Nanobody variants against the pseudomallei group YCII-related domain-containing protein

Target, the YCII-related domain-containing protein: MYVIDIRYTAPLERIDDALERHRAYLQRHFDAGVFVACGPKVPRDGGVILAVRIERDRLDAILETDPFVTEGLVTYTVTEFKTTRVAPGVNLPALPS

Starting nanobody, numbered sequentially along the chain: EVQLVESGGRLVRTGGSLRLSCAASGFTVRDYPMGWFRQAPGKEREVVAAIAHFGSETWHADSVKGRFTISRDNAKNTVYLQMNSLKPEDTAVYYCAAMEVTRGEGIKWIYWGQGTQVTVSS

Co-folded model of the target and the binder:
């Protein structure tokens, strides 16, 4: 499972101008079952994406085409962790070992 | 030594087509996200297209979507921008760039070419 930590490096005005394009990008990967949760940070200085069912190289490729990234508005980091526990009633896969 | 060298920019008429080339040396274009940028006189530089490392995942700015296509030829270590249905508004210096993603620090467009001039006349 992956955590993508996005930090804004541009003024919020420029982020907001690109927000619709970013949301369309996110929706495609939600529809593919790769993104499973996302949202703006509190306070709003970035965002977080949770991703599953993907290899790291493929994840890196789809992140490189995020409009926020290609338009130079953000930086981000990727953390992988092993999903060893999932709470009852949460539909998240364990990664194959 | 890393170098990006753009070529193919010239004067074309409105509605014409043009293909820009970006030859890379000192690194392998397959391993880096690559992009095309443009800067018109008096305007800020803007990204018009990008291609992810390895494979063919691409992105195009709305202003050029359906008209411009980024591609990569790994055998020639070259990135292309096919430009169709050109408009006077497409007049700019076009730059090729490579992105480096550094864990913990994020992303930067770190390598740039010198640019190639595209002029679209009425």
């Amino acid at each position: 499972m992956y955590v993508i930590d996005i930090r804004y490096t541009a003024p919020l005005e420029r982020i907001d101008d690109a927000l619709e394009r970013h949301r369309a990008y996110l929706q495609r990967h939600f529809d593919a079952g790769v993104f499973v949760a996302c949202g703006p940070k509190v306070p709003r200085d970035g965002g977080v994406i949770l991703a599953v069912r993907i290899e790291r190289d493929r994840l890196d490729a789809i992140l490189e085409t995020d409009p926020f990234v290609t338009e130079g508005l953000v930086t981000y980091t990727v953390t992988e962790f092993k999903t060893t526990r999932v709470a009852p009633g949460v539909n998240l896969p364990a990664l194959p070992s | 030594e890393v170098q990006l060298v753009e070529s193919g920019g010239r004067l074309v008429r409105t509605g014409g087509s043009l293909r820009l080339s970006c030859a890379a040396s000192g690194f392998t274009v397959r391993d880096y996200p690559m992009g095309w940028f443009r800067q018109a006189p008096g305007k800020e530089r803007e990204v018009v297209a990008a291609i992810a490392h390895f494979g063919s995942e691409t992105w195009h700015a709305d202003s050029v979507k359906g008209r411009f296509t980024i591609s990569r030829d790994n055998a020639k270590n070259t990135v292309y921008l096919q430009m169709n249905s050109l408009k006077p508004e497409d007049t700019a210096v076009y730059y090729c760039a490579a992105m480096e993603v550094t864990r913990g620090e994020g992303i930067k467009w770190i390598y740039w070419g010198q640019g190639t001039q595209v002029t679209v006349s009425s």

None of these binders was made or assayed; all structures and binding effects are predictions.

1. Mutating P to A at position 33, in CDR1, left the modelled interface about the same. Alanine lay against target E64 as proline had, suggesting that the ring was dispensable for this contact. The starting design remained the parent, the design on which the next trial was built.

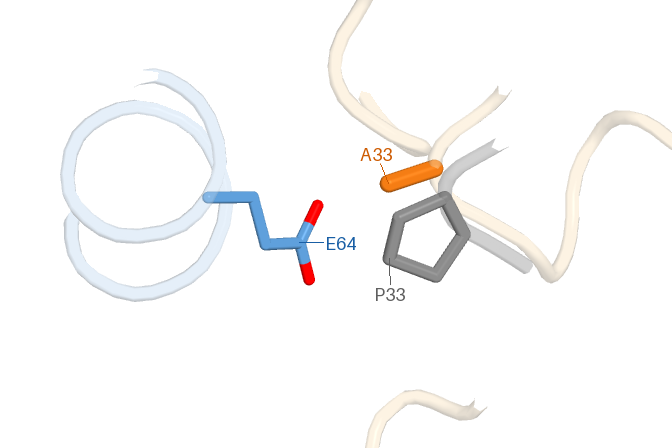
P to A at position 33, with the old side chain in gray, the new one in orange and target E64 in blue. In every panel, a dashed line is a polar contact in that particular model; the text goes by what most predictions agree on, which may be fewer bonds.

2. With P to D at position 33, the modelled interface deteriorated. The binder could no longer be placed reliably, plausibly because a carboxylate was repelled by target E64, proline's former partner.

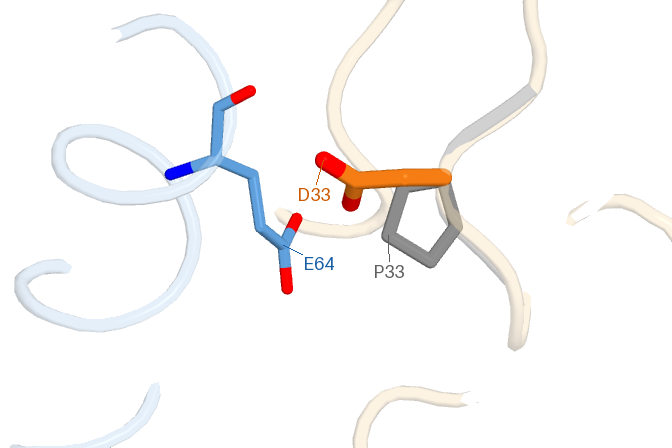
P to D at position 33, overlaid on the parent's pose beside target E64.

3. T to R at position 58, in CDR2, made little difference to the modelled interface and was not kept. Both side chains only grazed target T65, so this position appeared peripheral.

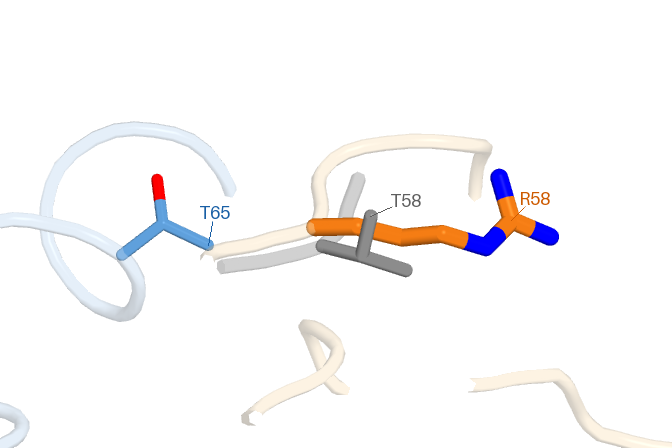
T to R at binder position 58, beside target T65.

4. After H to V at position 53, in CDR2, the modelled interface deteriorated. Histidine had rested against target D60 and E64, making side-chain and backbone hydrogen bonds to E64. Valine gave no dependable pose, probably because a short, nonpolar branch could replace neither the ring's reach nor its hydrogen bonding.

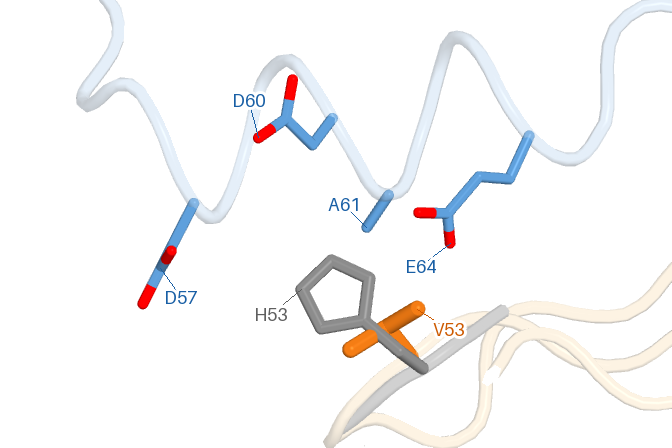
H to V at position 53, overlaid on the parent's pose with target D57, D60, A61 and E64.

5. Two CDR3 mutations, V to H at position 101 and I to G at position 107, improved the modelled interface greatly. Where valine had hardly reached the target, histidine contacted its D60 and hydrogen-bonded to its E64. Glycine gave up isoleucine's packing against target V69 and Y76, but binder G106 gained a backbone-to-backbone hydrogen bond with Y76. Removing bulk may have let the loop settle against that strand, though neither mutation was tried alone. This variant became the parent.

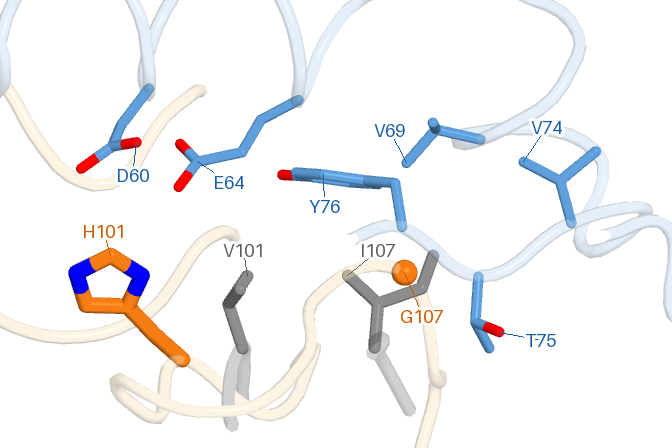
V to H at position 101 and I to G at position 107, with target D60, E64, V69 and Y76.

6. P to K at position 33 made the modelled interface deteriorate sharply. Proline's contact with target E64 gave way to an uncertain pose. Since both charges had now fared poorly here while alanine was tolerated, the site seemed to suit a compact, neutral residue.

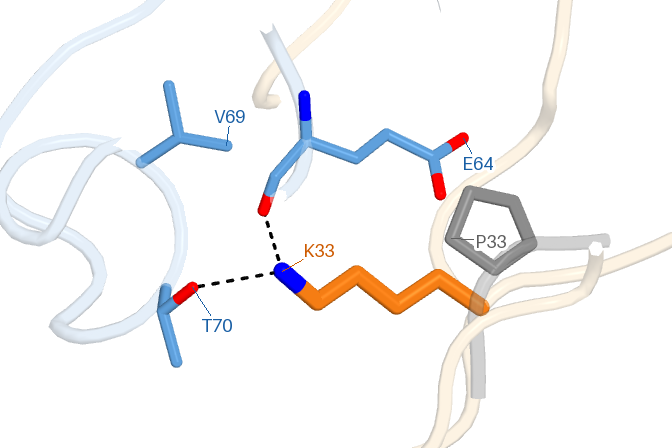
P to K at position 33, with target E64, V69 and T70.

7. On mutating W to E at position 109, in CDR3, the modelled interface deteriorated severely. Tryptophan had hydrogen-bonded to the backbone of target T70. Glutamate lacks both the indole's donor and its broad surface, which may explain why no reliable pose emerged.

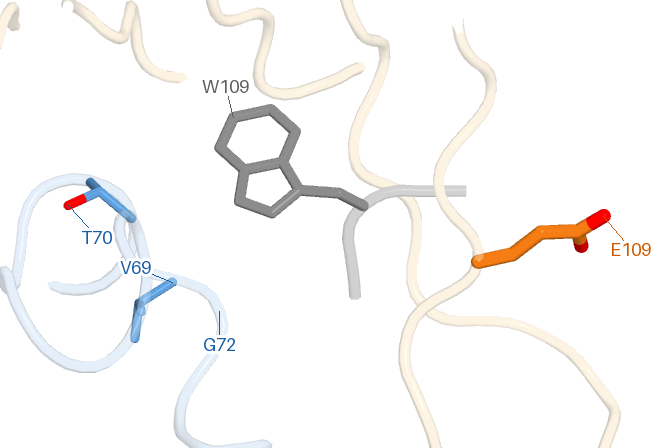
W to E at position 109, overlaid on the parent's pose with target V69, T70 and G72.

8. H to K at position 53 caused a large deterioration of the modelled interface. Lysine kept the backbone hydrogen bond to target E64 and formed salt bridges with target D60 and E64. Charge pairing through a flexible chain was apparently a poor substitute for the fit of the histidine ring.

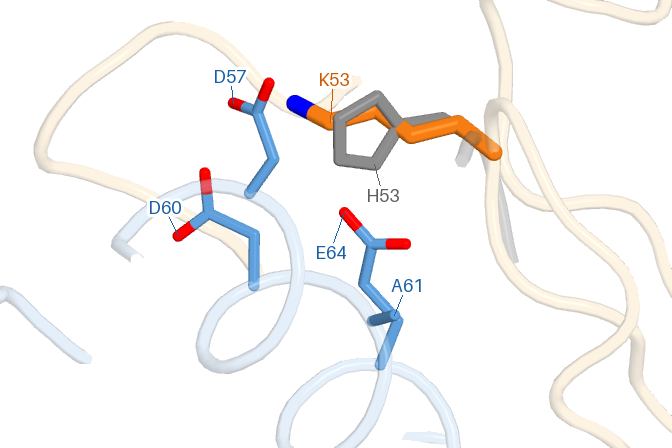
H to K at position 53, with target D57, D60, A61 and E64.

9. When E to L at position 57, in CDR2, was combined with G to N at position 107, the modelled interface deteriorated greatly. Leucine retained glutamate's contacts with target A61, I62 and T65, and asparagine leaned on target Y76, while binder K108 lost target T75. The missing charge or reduced loop flexibility could have been responsible.

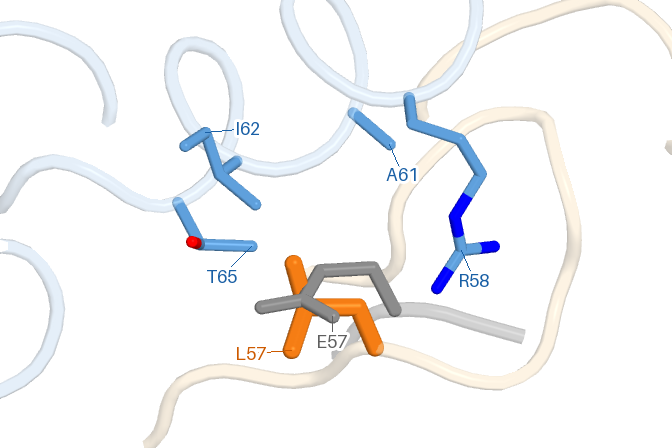
E to L at binder position 57, with target R58, A61, I62 and T65.

10. This trial paired A to E at position 52, in CDR2, with E to Q at position 105, in CDR3, and the modelled interface deteriorated sharply. Alanine had sat against target A61; glutamate also reached target E64 and T65, bringing like charges together. Glutamine lost the hydrogen bond from position 105 to target T75. Repulsion was a plausible cause, but the two effects could not be separated.

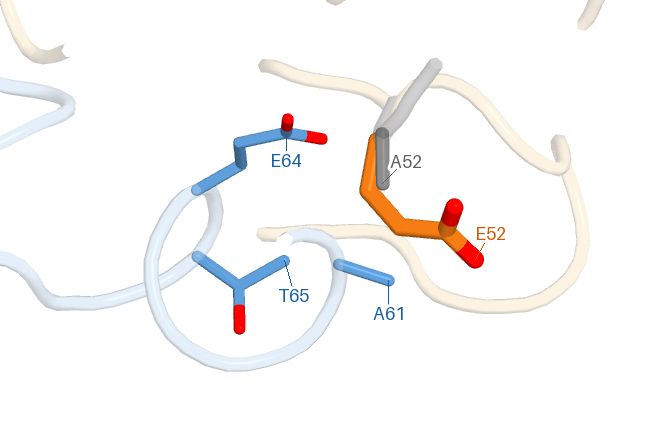
A to E at position 52, with target A61, E64 and T65.

11. With P to S at position 33 and G to M at position 106, in CDR3, the modelled interface deteriorated severely. Serine still met target E64, and methionine kept the backbone bond to target Y76 while adding packing along Y76, T77 and V78. These contacts did not explain the result.

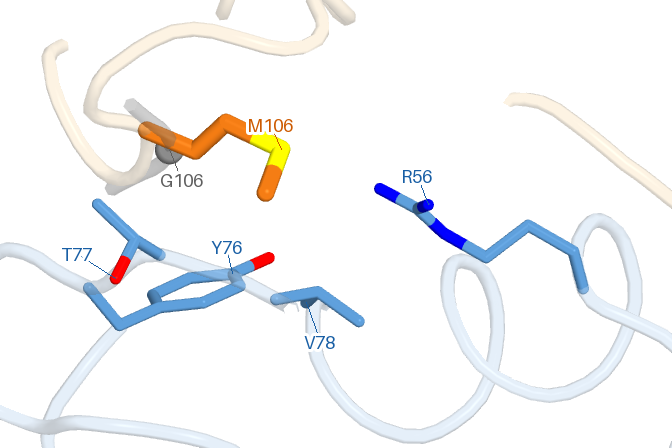
G to M at position 106, with target R56, Y76, T77 and V78.

12. A to T at position 52 together with E to D at position 57 made the modelled interface deteriorate. Threonine preserved the contact with target A61, but aspartate lost glutamate's hold on target A61, I62 and T65. The shorter acid may have lacked the reach, although threonine could also have contributed.

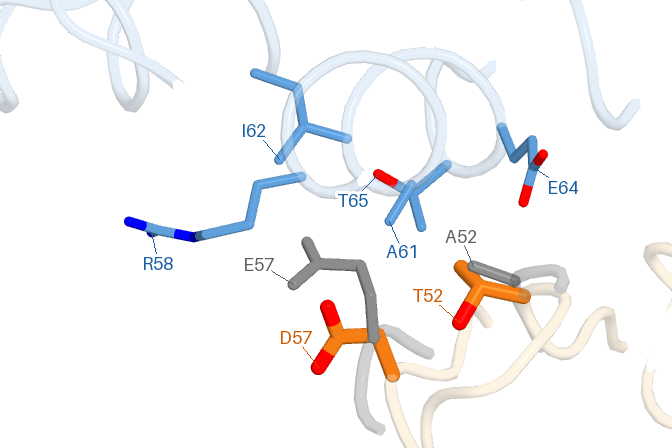
A to T at binder position 52 and E to D at position 57, with target R58, A61, I62 and T65.

13. After F to S at position 54, in CDR2, the modelled interface improved. Phenylalanine had pressed against target D57 and R58, whereas serine only brushed target D57 and A61, and binder H53 gained a hydrogen bond to D57. Removing an aromatic ring from this charged stretch of helix may have let the histidine sit better. The variant became the parent.

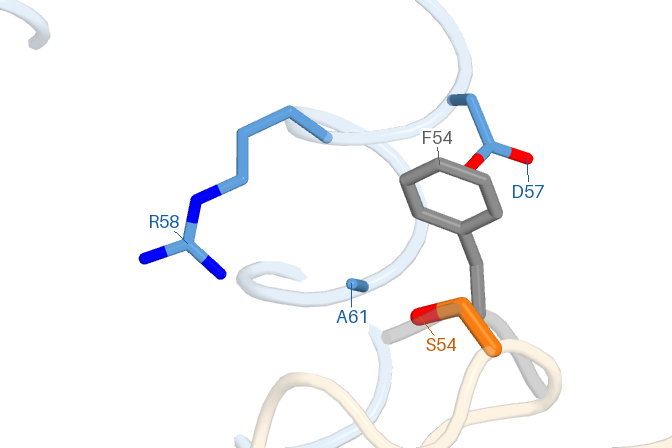
F to S at position 54, with target D57, R58 and A61.

14. A to G at position 52 brought a steep deterioration of the modelled interface. The packing against target A61 disappeared, leaving only glancing contact with target E64 and T65. Alanine's methyl group probably filled a small space against the helix, and may also have steadied CDR2.

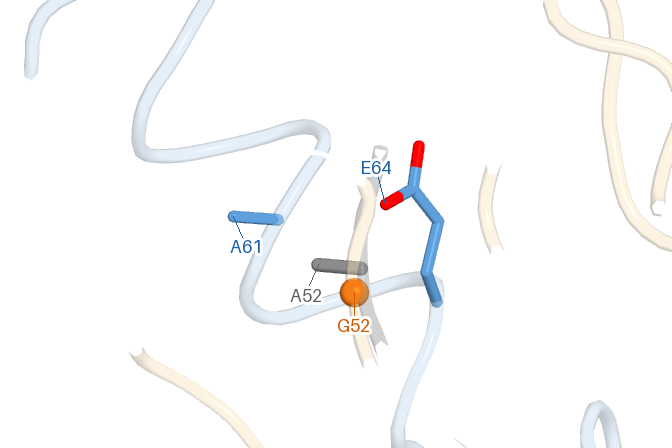
A to G at position 52, with target A61 and E64.

15. Under P to K at position 33 plus W to T at position 109, the modelled interface deteriorated greatly. The parent's residues had engaged target E64 and T70, respectively, but the variant had no trustworthy pose. Lysine alone had been damaging in trial 6, so threonine's share was unclear.

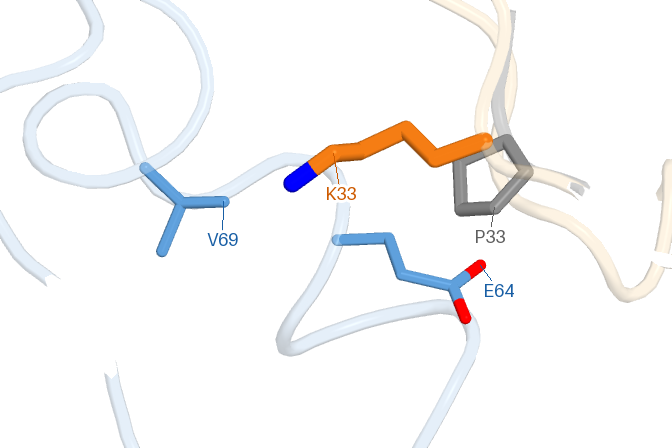
P to K at position 33, overlaid on the parent's pose with target E64 and V69.

16. Combining H to R at position 53 with G to P at position 107 made the modelled interface deteriorate sharply. Arginine formed a salt bridge with target E64 but lost histidine's contacts with target D57, D60 and A61. Proline met target V69, while the hydrogen bonds from binder G106 to target Y76 and binder H101 to target E64 vanished. Either a poorer fit on the helix or a stiffer CDR3 could have accounted for this.

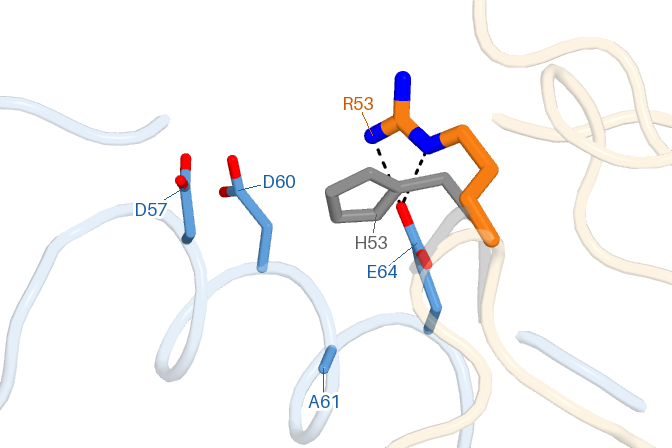
H to R at position 53, with target D57, D60, A61 and E64.

17. With G to S at position 104 and G to E at position 107, both in CDR3, the modelled interface deteriorated severely. Binder G104 had made a backbone-to-backbone hydrogen bond with target V78, and G107 had skimmed target V69 and V74 through Y76. The variant could not be placed with confidence, perhaps because following the strand required one or both glycines.

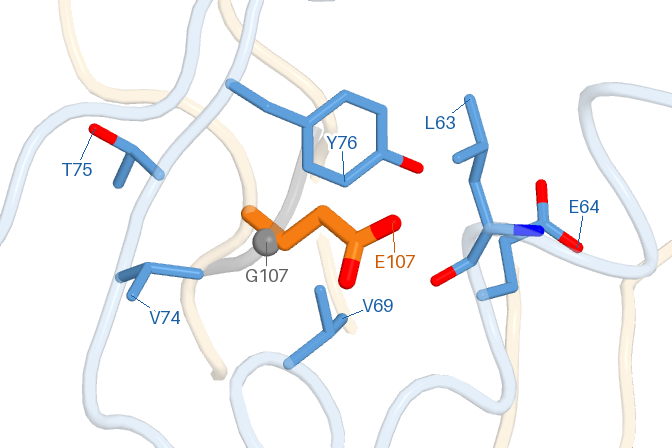
G to E at position 107, overlaid on the parent's pose with target E64, V69, V74 and Y76.

18. V to F at position 29, in CDR1, improved the modelled interface and was carried into the parent. Neither residue touched the target consistently. Binder H53 gained packing against target D57, while binder V47 lost target T70 and H101 lost its hydrogen bond to target E64. The contacts offered no clear explanation; an indirect effect on loop shape was possible.

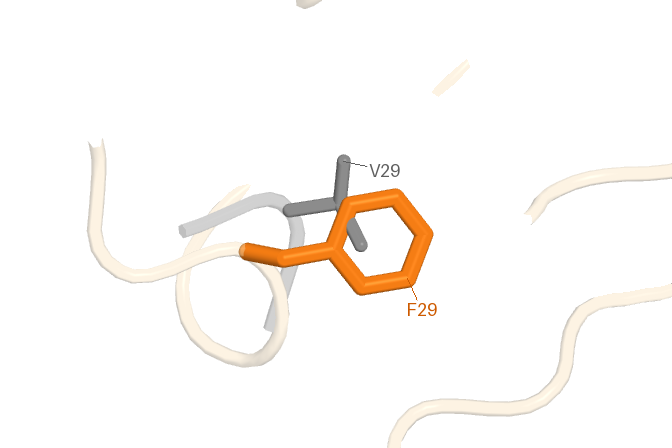
V to F at position 29, with no target residue near enough to draw.

19. Following E to G at position 105, the modelled interface held about level, and the parent was retained. Glutamate's packing against target T75 gave way to light contacts, while binder R103 gained a backbone hydrogen bond to target R56, possibly offsetting the loss.

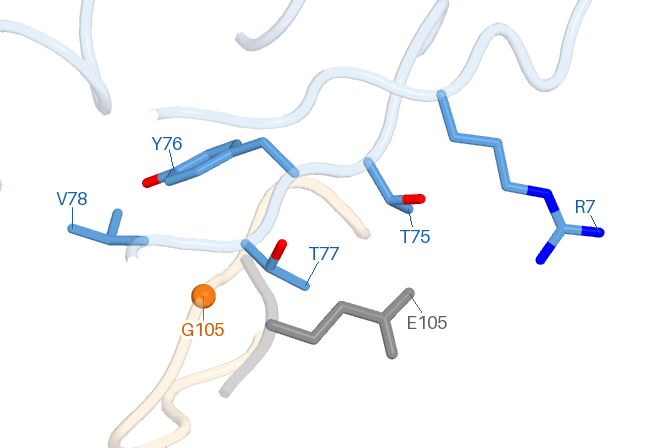
E to G at position 105, with target R7 and T75 through V78.

The best design came from trial 18, and its confidently modelled interface was greatly improved over the start. It carried V to F at position 29, F to S at position 54, V to H at position 101 and I to G at position 107.

Its sequence: EVQLVESGGRLVRTGGSLRLSCAASGFTFRDYPMGWFRQAPGKEREVVAAIAHSGSETWHADSVKGRFTISRDNAKNTVYLQMNSLKPEDTAVYYCAAMEHTRGEGGKWIYWGQGTQVTVSS

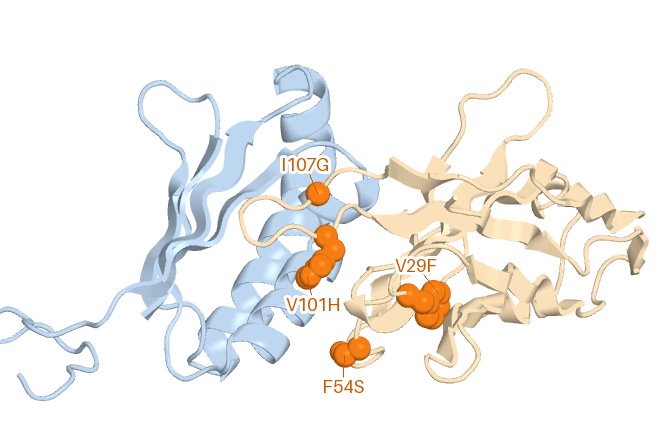
The whole final complex, with the target in pale blue, the binder in pale orange and side chains differing from the start as orange spheres.

Against the target's helical surface, the predictions favored histidine at binder position 53, hydrogen-bonded to target D57 and E64, with alanine at 52 against target A61 and proline or alanine at 33. Serine was preferred to phenylalanine at 54, and phenylalanine to valine at 29, outside the interface. In the best model, binder E57 formed a salt bridge with target R58, binder W59 and M99 covered target T65 and V69 through E71, and binder W109 bonded to the backbone of target T70.

Along the target's strand, the predictions favored a glycine-rich CDR3 whose backbone paired with target Y76, with binder H101 and G107 supported only as a pair. They argued against either charge at binder position 33, valine or lysine at 53, glycine at 52 and glutamate at 109. On evidence from paired mutations only, they also discouraged enlarging binder A52 or replacing E57 or the glycines at 104, 106 and 107. Extra packing or salt bridges alone did not ensure better predicted binding.